The starting design was a 63-residue minibinder that laid its second and third helices across strands and loops of its target, immunity protein 50 of a Paenibacillus polymorphic toxin system. All structures and binding outcomes were predicted from modelled complexes, and none was measured.

Target sequence: MNITFTYKRTNKIIEGTLIYRKEDHSFDFEPMRSSDFTILIGYLNITFDSHTRAARQIWGLNSYDSWQHKTLQKTVSFKGDLLLDASIKIESGEAERIIEVDTWSTFYDKQSGWICIGHPECHLAEIAIEFASSTIAILENYTLKAIWLKPHFVT

Starting binder sequence: MKELIEEVKDALENSDNAESRREFYRLKKSLGEEYKSNKKELSDEDVKEFFALMPQLMEKIAQ

Binder Phe51, on helix 3, sat among target Leu40, Tyr43, Asn45 and Trp59, and binder Phe24 and Met54 also leaned on Trp59. Binder Leu31, Tyr35, Leu42 and Val47 covered target Tyr43 and Leu61. Salt bridges joined binder Lys28, Asp44 and Lys48 to target Asp28, Arg97 and Glu96, respectively. Each trial modified the best design so far, called the working design, and substitutions were carried forward only where stated.

Trial 1 changed phenylalanine 24 to valine, leucine 42 to isoleucine and valine 47 to lysine. Taken as a whole, the variant was predicted to bind far less tightly than the working design. It could not be placed reliably on the target. Valine probably fell short of target Met32 and Trp59, while lysine put a charge into a nonpolar contact with target Tyr43.

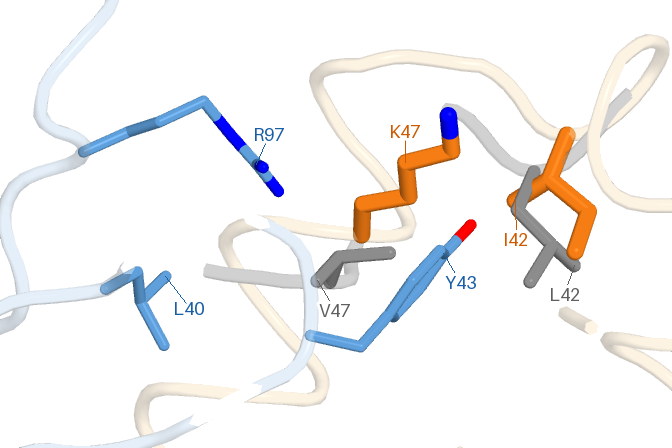
Valine 47 to lysine and leucine 42 to isoleucine, with old side chains in gray, new ones in orange, and target Leu40, Tyr43 and Arg97 in blue. Here and below, any dashes link polar atoms that lie close in one sampled model; some don't hold up in repeat predictions, and the text doesn't count them.

Trial 2 changed lysine 48 to tyrosine, phenylalanine 51 to leucine and methionine 54 to proline. With these substitutions, modelled binding appeared greatly diminished. No dependable complex emerged. Proline may have disrupted helix 3 where it met target Trp59, but the variant also lacked the central aromatic ring and the charge that had paired with target Glu96.

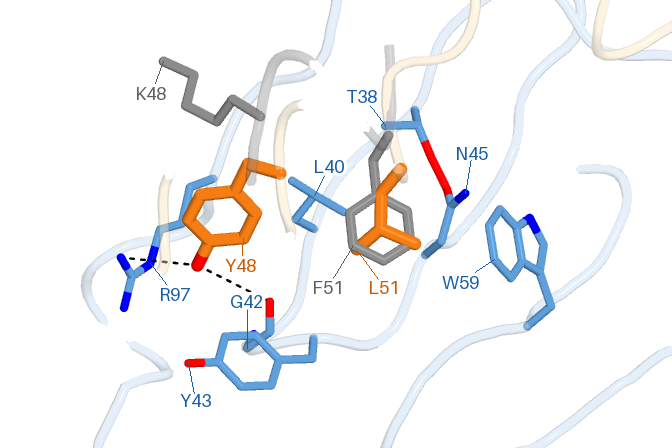
Phenylalanine 51 to leucine and lysine 48 to tyrosine, with target Leu40, Tyr43, Trp59 and Arg97.

Trial 3 changed lysine 36 to glutamate, phenylalanine 51 to tryptophan and glutamate 59 to glutamine. This variant was computed to be a far weaker binder than the working design. Its placement was uncertain. Tryptophan may have been too bulky for the site around target Leu40 and Tyr43, although the side chains facing target His25 and Ser34 had changed too.

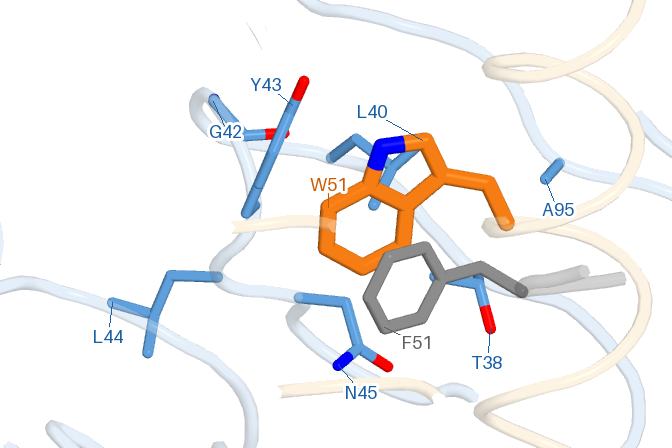
Phenylalanine 51 to tryptophan, overlaid on the earlier pose, with target Leu40, Tyr43 and Asn45.

Trial 4 changed glycine 32 to phenylalanine. Taken alone, the substitution was predicted to make binding far less tight. Glycine had only grazed target Leu61, and the variant found no convincing orientation. In this version of the binder, the ring may have lacked room.

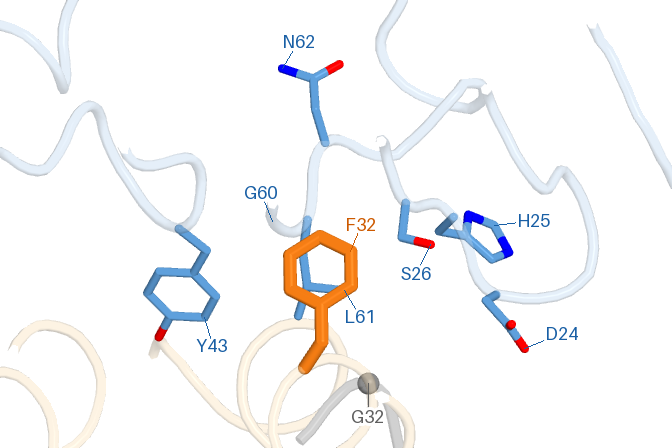
Glycine 32 to phenylalanine, overlaid on the earlier pose, with target Asp24, His25 and Leu61.

Trial 5 changed aspartate 44 to glutamate, proline 55 to methionine and glutamate 59 to isoleucine. In their presence, predicted binding appeared greatly enhanced. Where proline had hardly reached the target, methionine lay against Asp36, Phe37, Thr38, Thr47 and Gly93. Binder Glu44 kept the salt bridge to target Arg97, though near the like-charged Asp102, and position 59 moved from target Ser34 to Asp36 and Ser92. Filling a gap while removing a proline from the helix plausibly helped, but no substitution was isolated. All three were carried forward.

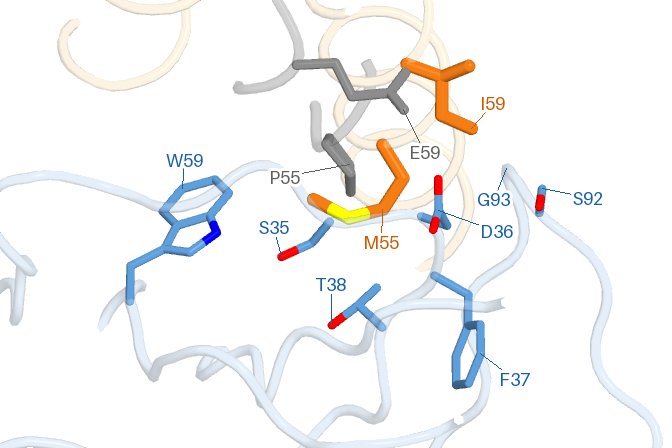
Proline 55 to methionine and glutamate 59 to isoleucine, with target Asp36, Phe37, Thr38, Ser92 and Gly93.

Trial 6 changed lysine 29 to tyrosine, glutamate 33 to leucine and methionine 55 to phenylalanine. The variant was a far weaker predicted binder than the working design. It yielded no trustworthy pose. Both a repelling glutamate and a salt-bridging lysine had been removed from beside target Asp24, and a rigid ring may have fitted poorly where flexible methionine had lain.

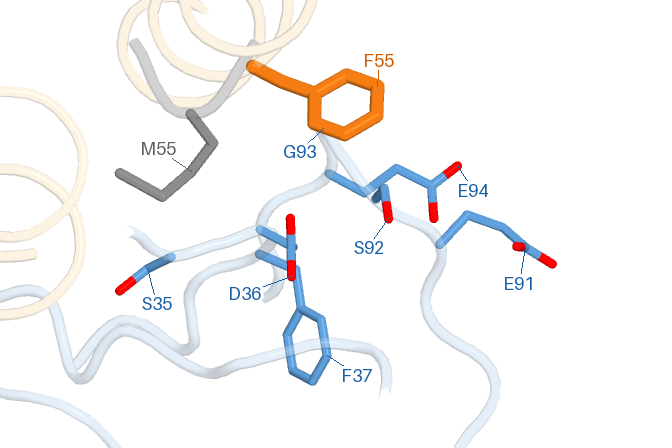
Methionine 55 to phenylalanine, overlaid on the earlier pose, with target Asp36, Phe37 and Gly93.

Trial 7 changed tyrosine 25 to phenylalanine, valine 47 to threonine and alanine 52 to leucine. Taken together, these were expected to leave the binder far less tightly bound. The new contacts could not be established. Threonine may have been too polar beside target Tyr43, or leucine too large beside target Glu94.

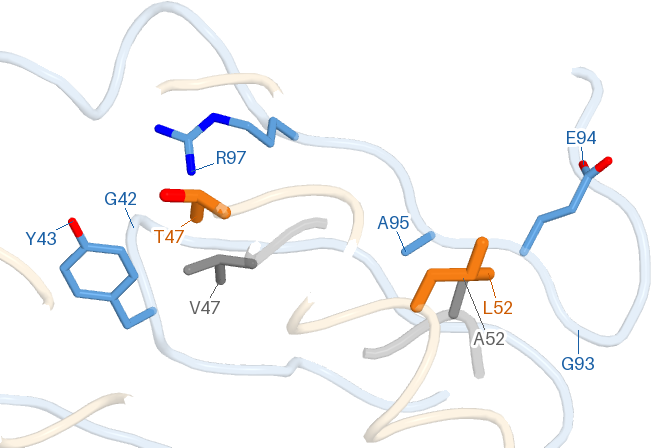
Valine 47 to threonine and alanine 52 to leucine, overlaid on the earlier pose, with target Tyr43 and Glu94.

Trial 8 changed lysine 29 to glutamine, glutamate 33 to aspartate and tyrosine 35 to glutamate. With these in place, computed binding appeared sharply diminished. The modelled arrangement was unreliable. Binder Tyr35 had covered target His25, Tyr43, Leu61 and Ser63, a patch probably ill suited to a carboxylate, and glutamine could not preserve the salt bridge to target Asp24.

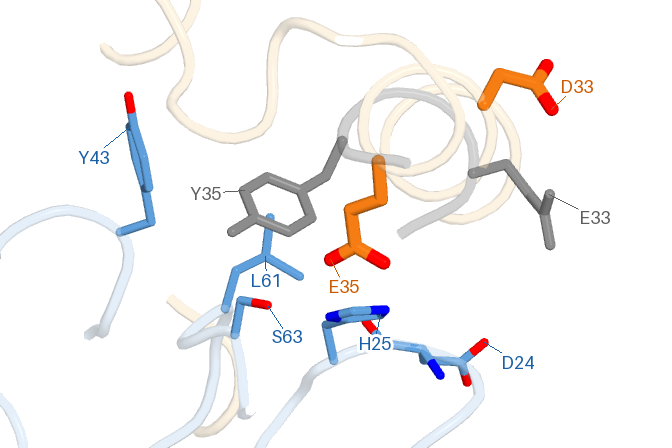
Tyrosine 35 to glutamate and glutamate 33 to aspartate, overlaid on the earlier pose, with target Asp24, Tyr43 and Leu61.

Trial 9 changed leucine 31 to isoleucine, lysine 36 to methionine and alanine 52 to leucine. This variant was modelled as a much weaker binder than the working design. Isoleucine only brushed target Leu61, on which leucine had rested, and methionine lost the lysine's contact with target His25 and its hydrogen bond to the Glu23 backbone. Binder Leu52 reached target Gly93, but binder Gln56 lost its hydrogen bond there, suggesting that the added bulk displaced a useful interaction.

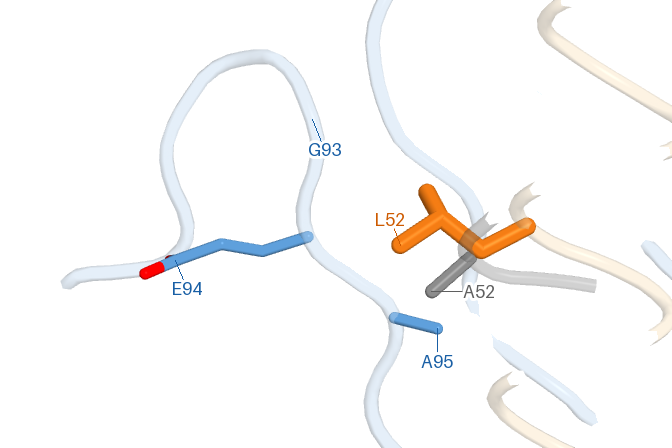
Alanine 52 to leucine, with target Gly93, Glu94 and Ala95.

Trial 10 changed tyrosine 25 to phenylalanine, glutamate 41 to serine and glutamate 44 to lysine. As a whole, the variant was predicted to bind far less tightly than the working design. Its position on the target was unresolved. Binder positions 25 and 41 had made little or no contact, so a likely cause was the charge reversal at 44, which would have replaced attraction to target Arg97 with repulsion.

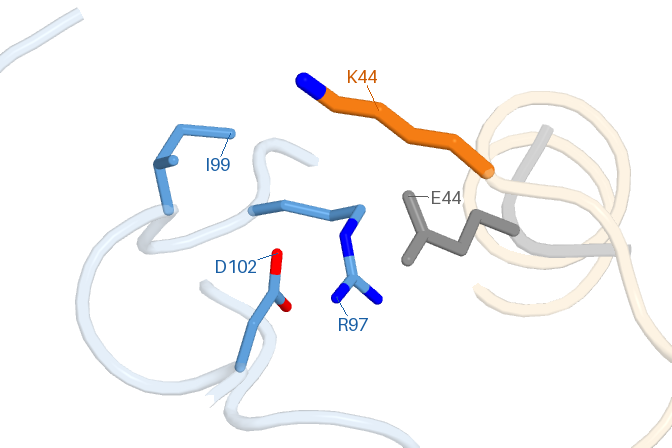
Glutamate 44 to lysine, overlaid on the earlier pose, with target Arg97, Ile99 and Asp102.

Trial 11 changed methionine 58 to arginine. In its presence, modelled binding appeared enhanced. Methionine had lain along target Met32, Ser34 and Ser35, whereas arginine kept Met32, reached Trp59 and hydrogen-bonded to Gln57. Its long stem and polar tip apparently suited this mixed surface. Binder Phe24 also regained contact with target Trp59, lost in trial 5, although binder Lys29 gave up its salt bridge. The substitution was carried forward.

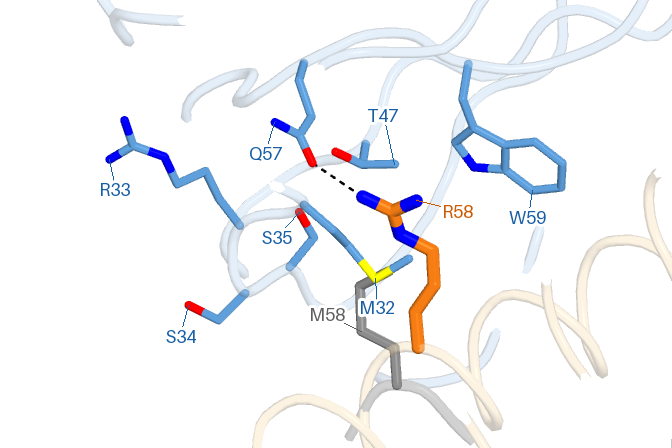
Methionine 58 to arginine, with target Met32, Gln57 and Trp59.

Trial 12 changed lysine 28 to methionine. The variant was computed to be a far weaker binder than the working design. Lysine had formed a salt bridge with target Asp28 and a hydrogen bond with Ser26, despite the nearby positive charge of target Arg21. Methionine lost both and settled against target Trp59, Gly60 and Leu61. Binder Arg58 took over the pairing with Asp28, but neither that nor the new packing seemed to compensate.

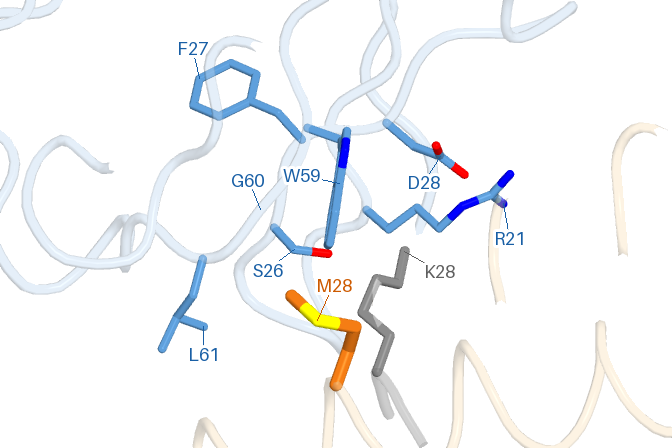
Lysine 28 to methionine, with target Arg21, Ser26, Asp28 and Trp59.

Trial 13 changed lysine 36 to asparagine, leucine 42 to phenylalanine and methionine 54 to tryptophan. Together, these were predicted to make binding much less tight. The new side chains kept their respective target partners, His25, Tyr43 and Trp59, and asparagine added a hydrogen bond to Ser63, so local contacts did not explain the result. The larger rings may have disturbed helix 2, since binder Phe24 and Tyr25 left target Met32 and binder Lys28 left Trp59.

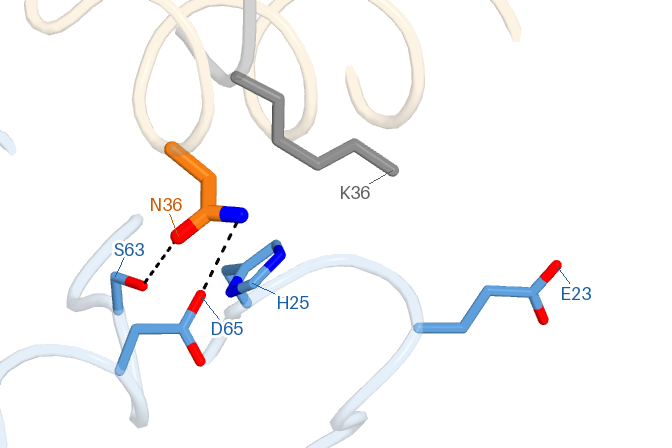
Lysine 36 to asparagine, with target Glu23, His25 and Ser63.

Trial 14 changed methionine 54 to leucine, methionine 55 to proline and arginine 58 to methionine. With these substitutions, predicted binding appeared greatly diminished. Leucine still met target Trp59, but proline surrendered nearly all the packing along target Ser35 to Thr38, and binder Met58 had no lasting partner. The two reversions probably accounted for much of the loss.

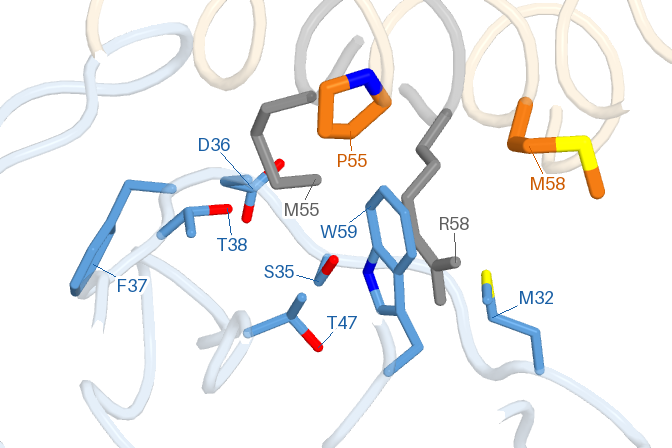
Methionine 55 to proline and arginine 58 to methionine, with target Met32, Phe37, Thr38 and Trp59.

Trial 15 changed serine 20 to aspartate, glutamate 44 to serine and arginine 58 to leucine. This variant was a weaker predicted binder than the working design. Position 20 made no stable contact in either form. Serine hydrogen-bonded to target Arg97 in place of the salt bridge, and leucine retained target Met32 and Trp59 without the bond to Gln57. Either polar change could have contributed.

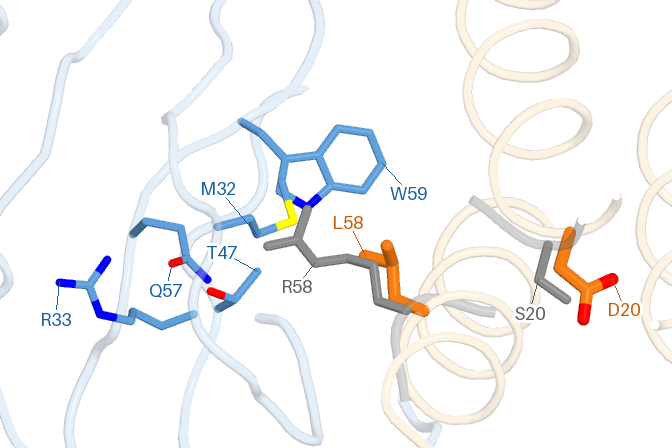
Arginine 58 to leucine and serine 20 to aspartate, with target Met32, Gln57 and Trp59.

Trial 16 changed phenylalanine 51 to tyrosine, methionine 55 to glutamine and isoleucine 61 to phenylalanine. Taken as a whole, the variant was expected to bind far less tightly than the working design. Tyrosine kept the ring's packing and hydrogen-bonded to the backbone of target Tyr43 and Leu61. Glutamine bonded to target Ser35 but left Asp36, and binder position 61 lost target Met32. The new hydrogen bonds may not have repaid the cost of stripping water from polar groups.

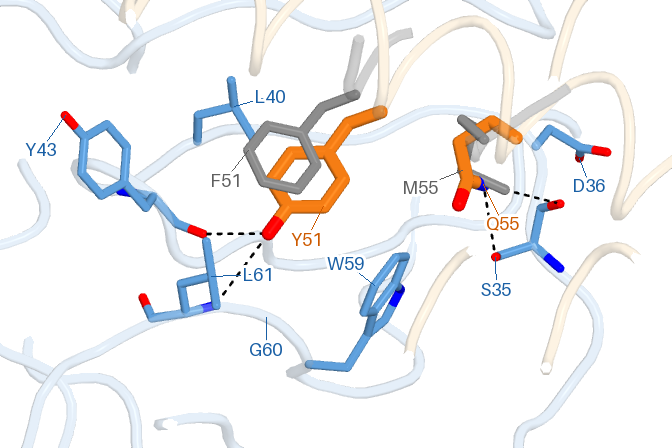
Phenylalanine 51 to tyrosine and methionine 55 to glutamine, with target Ser35, Tyr43, Trp59 and Leu61.

Trial 17 changed tyrosine 25 to phenylalanine, glycine 32 to phenylalanine and lysine 48 to leucine. In their presence, computed binding appeared enhanced. Binder Phe25 stayed on target Met32, and binder Phe32 rested on target His25 and Leu61, which binder Lys36 and Tyr35 vacated. Leucine gave up the salt bridge to target Glu96 but extended the packing along Ala95 and Glu96 to Arg97. Phe32 alone had fared badly in trial 4, so its effect presumably depended on the accompanying or intervening substitutions. All three were carried forward.

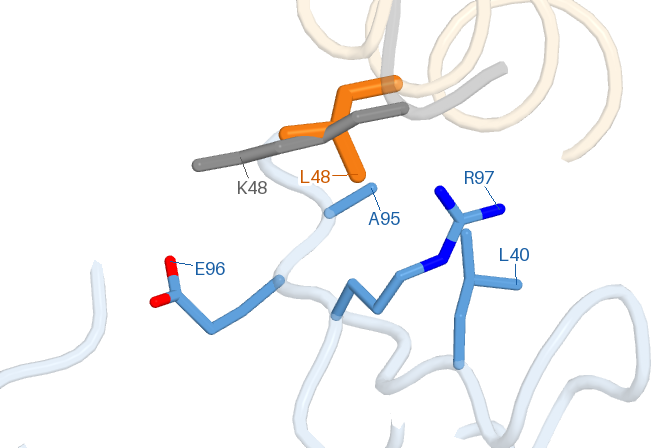
Lysine 48 to leucine, with target Leu40, Ala95, Glu96 and Arg97.

Trial 18 changed phenylalanine 51 to isoleucine, methionine 55 to tyrosine and alanine 62 to aspartate. The variant was modelled as a far weaker binder than the working design. Isoleucine kept target Leu40 but lost Tyr43, Asn45 and Trp59. Tyrosine turned from the target's Asp36 to Thr38 stretch toward Met32 and Trp59, and aspartate lost target Arg33. The whole binder shifted, consistent with the loss of an aromatic anchor.

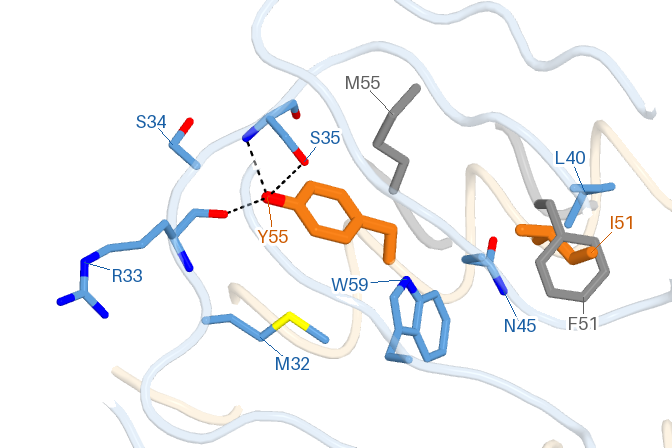
Methionine 55 to tyrosine and phenylalanine 51 to isoleucine, with target Met32, Ser35, Leu40 and Trp59.

Trial 19 changed phenylalanine 25 to tyrosine, valine 47 to threonine and isoleucine 59 to leucine. Taken together, these were predicted to make binding far less tight. No credible complex was obtained, leaving the cause open. As in trial 7, threonine may have spoiled the nonpolar contact with target Tyr43, but it was never tested alone.

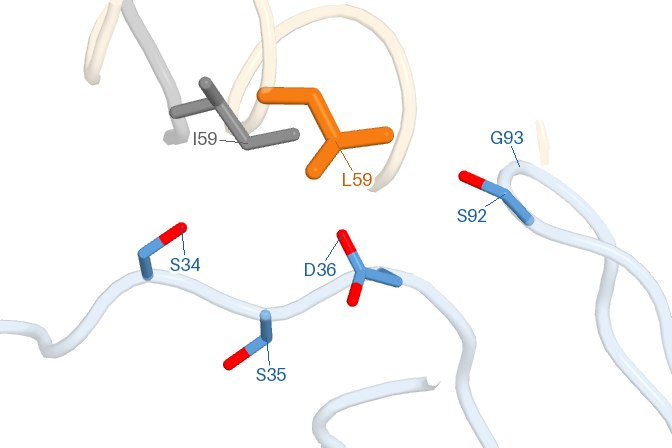
Isoleucine 59 to leucine, with target Ser34, Ser35 and Asp36.

The best design overall came from trial 17 and was predicted to bind far better than the starting design. It carried Phe25, Phe32, Glu44, Leu48, Met55, Arg58 and Ile59 as its substituted residues.

Final binder sequence: MKELIEEVKDALENSDNAESRREFFRLKKSLFEEYKSNKKELSEEDVLEFFALMMQLRIKIAQ

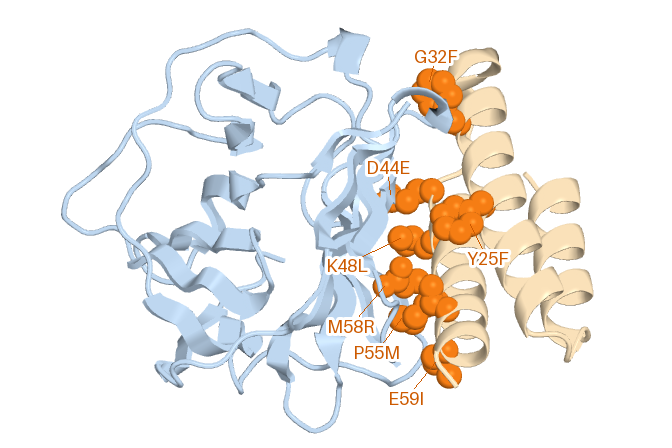
The whole final complex, with the target in pale blue, the binder in pale orange, and side chains that differ from the start as orange spheres.

The predictions favored a largely nonpolar binder face over target Leu40, Tyr43, Trp59 and Leu61, with phenylalanine at 51, aromatic rings at 24 and 35, and moderately sized nonpolar side chains at 31, 47 and 54. They also favored a flexible methionine at 55, reaching target Ser35 to Thr38. Phenylalanine at 25 and 32, leucine at 48 and isoleucine at 59 were favored in combination. The clearest evidence, from single substitutions, supported long basic side chains: lysine at 28 for target Asp28 and Ser26, and arginine at 58 for target Trp59 and Gln57.

Mostly on the weaker evidence of grouped substitutions, the predictions disfavored proline at binder positions 54 and 55, polar or charged residues at 47, an acid at 35, and every replacement tried for Phe51 or Met55. Lysine at 44 was also disfavored, although Glu44 no longer paired with target Arg97 in the final model. Added bulk or hydrogen bonds alone did not ensure better predicted binding. The favored designs extended the interface while keeping binder Phe51 and Lys28 in place.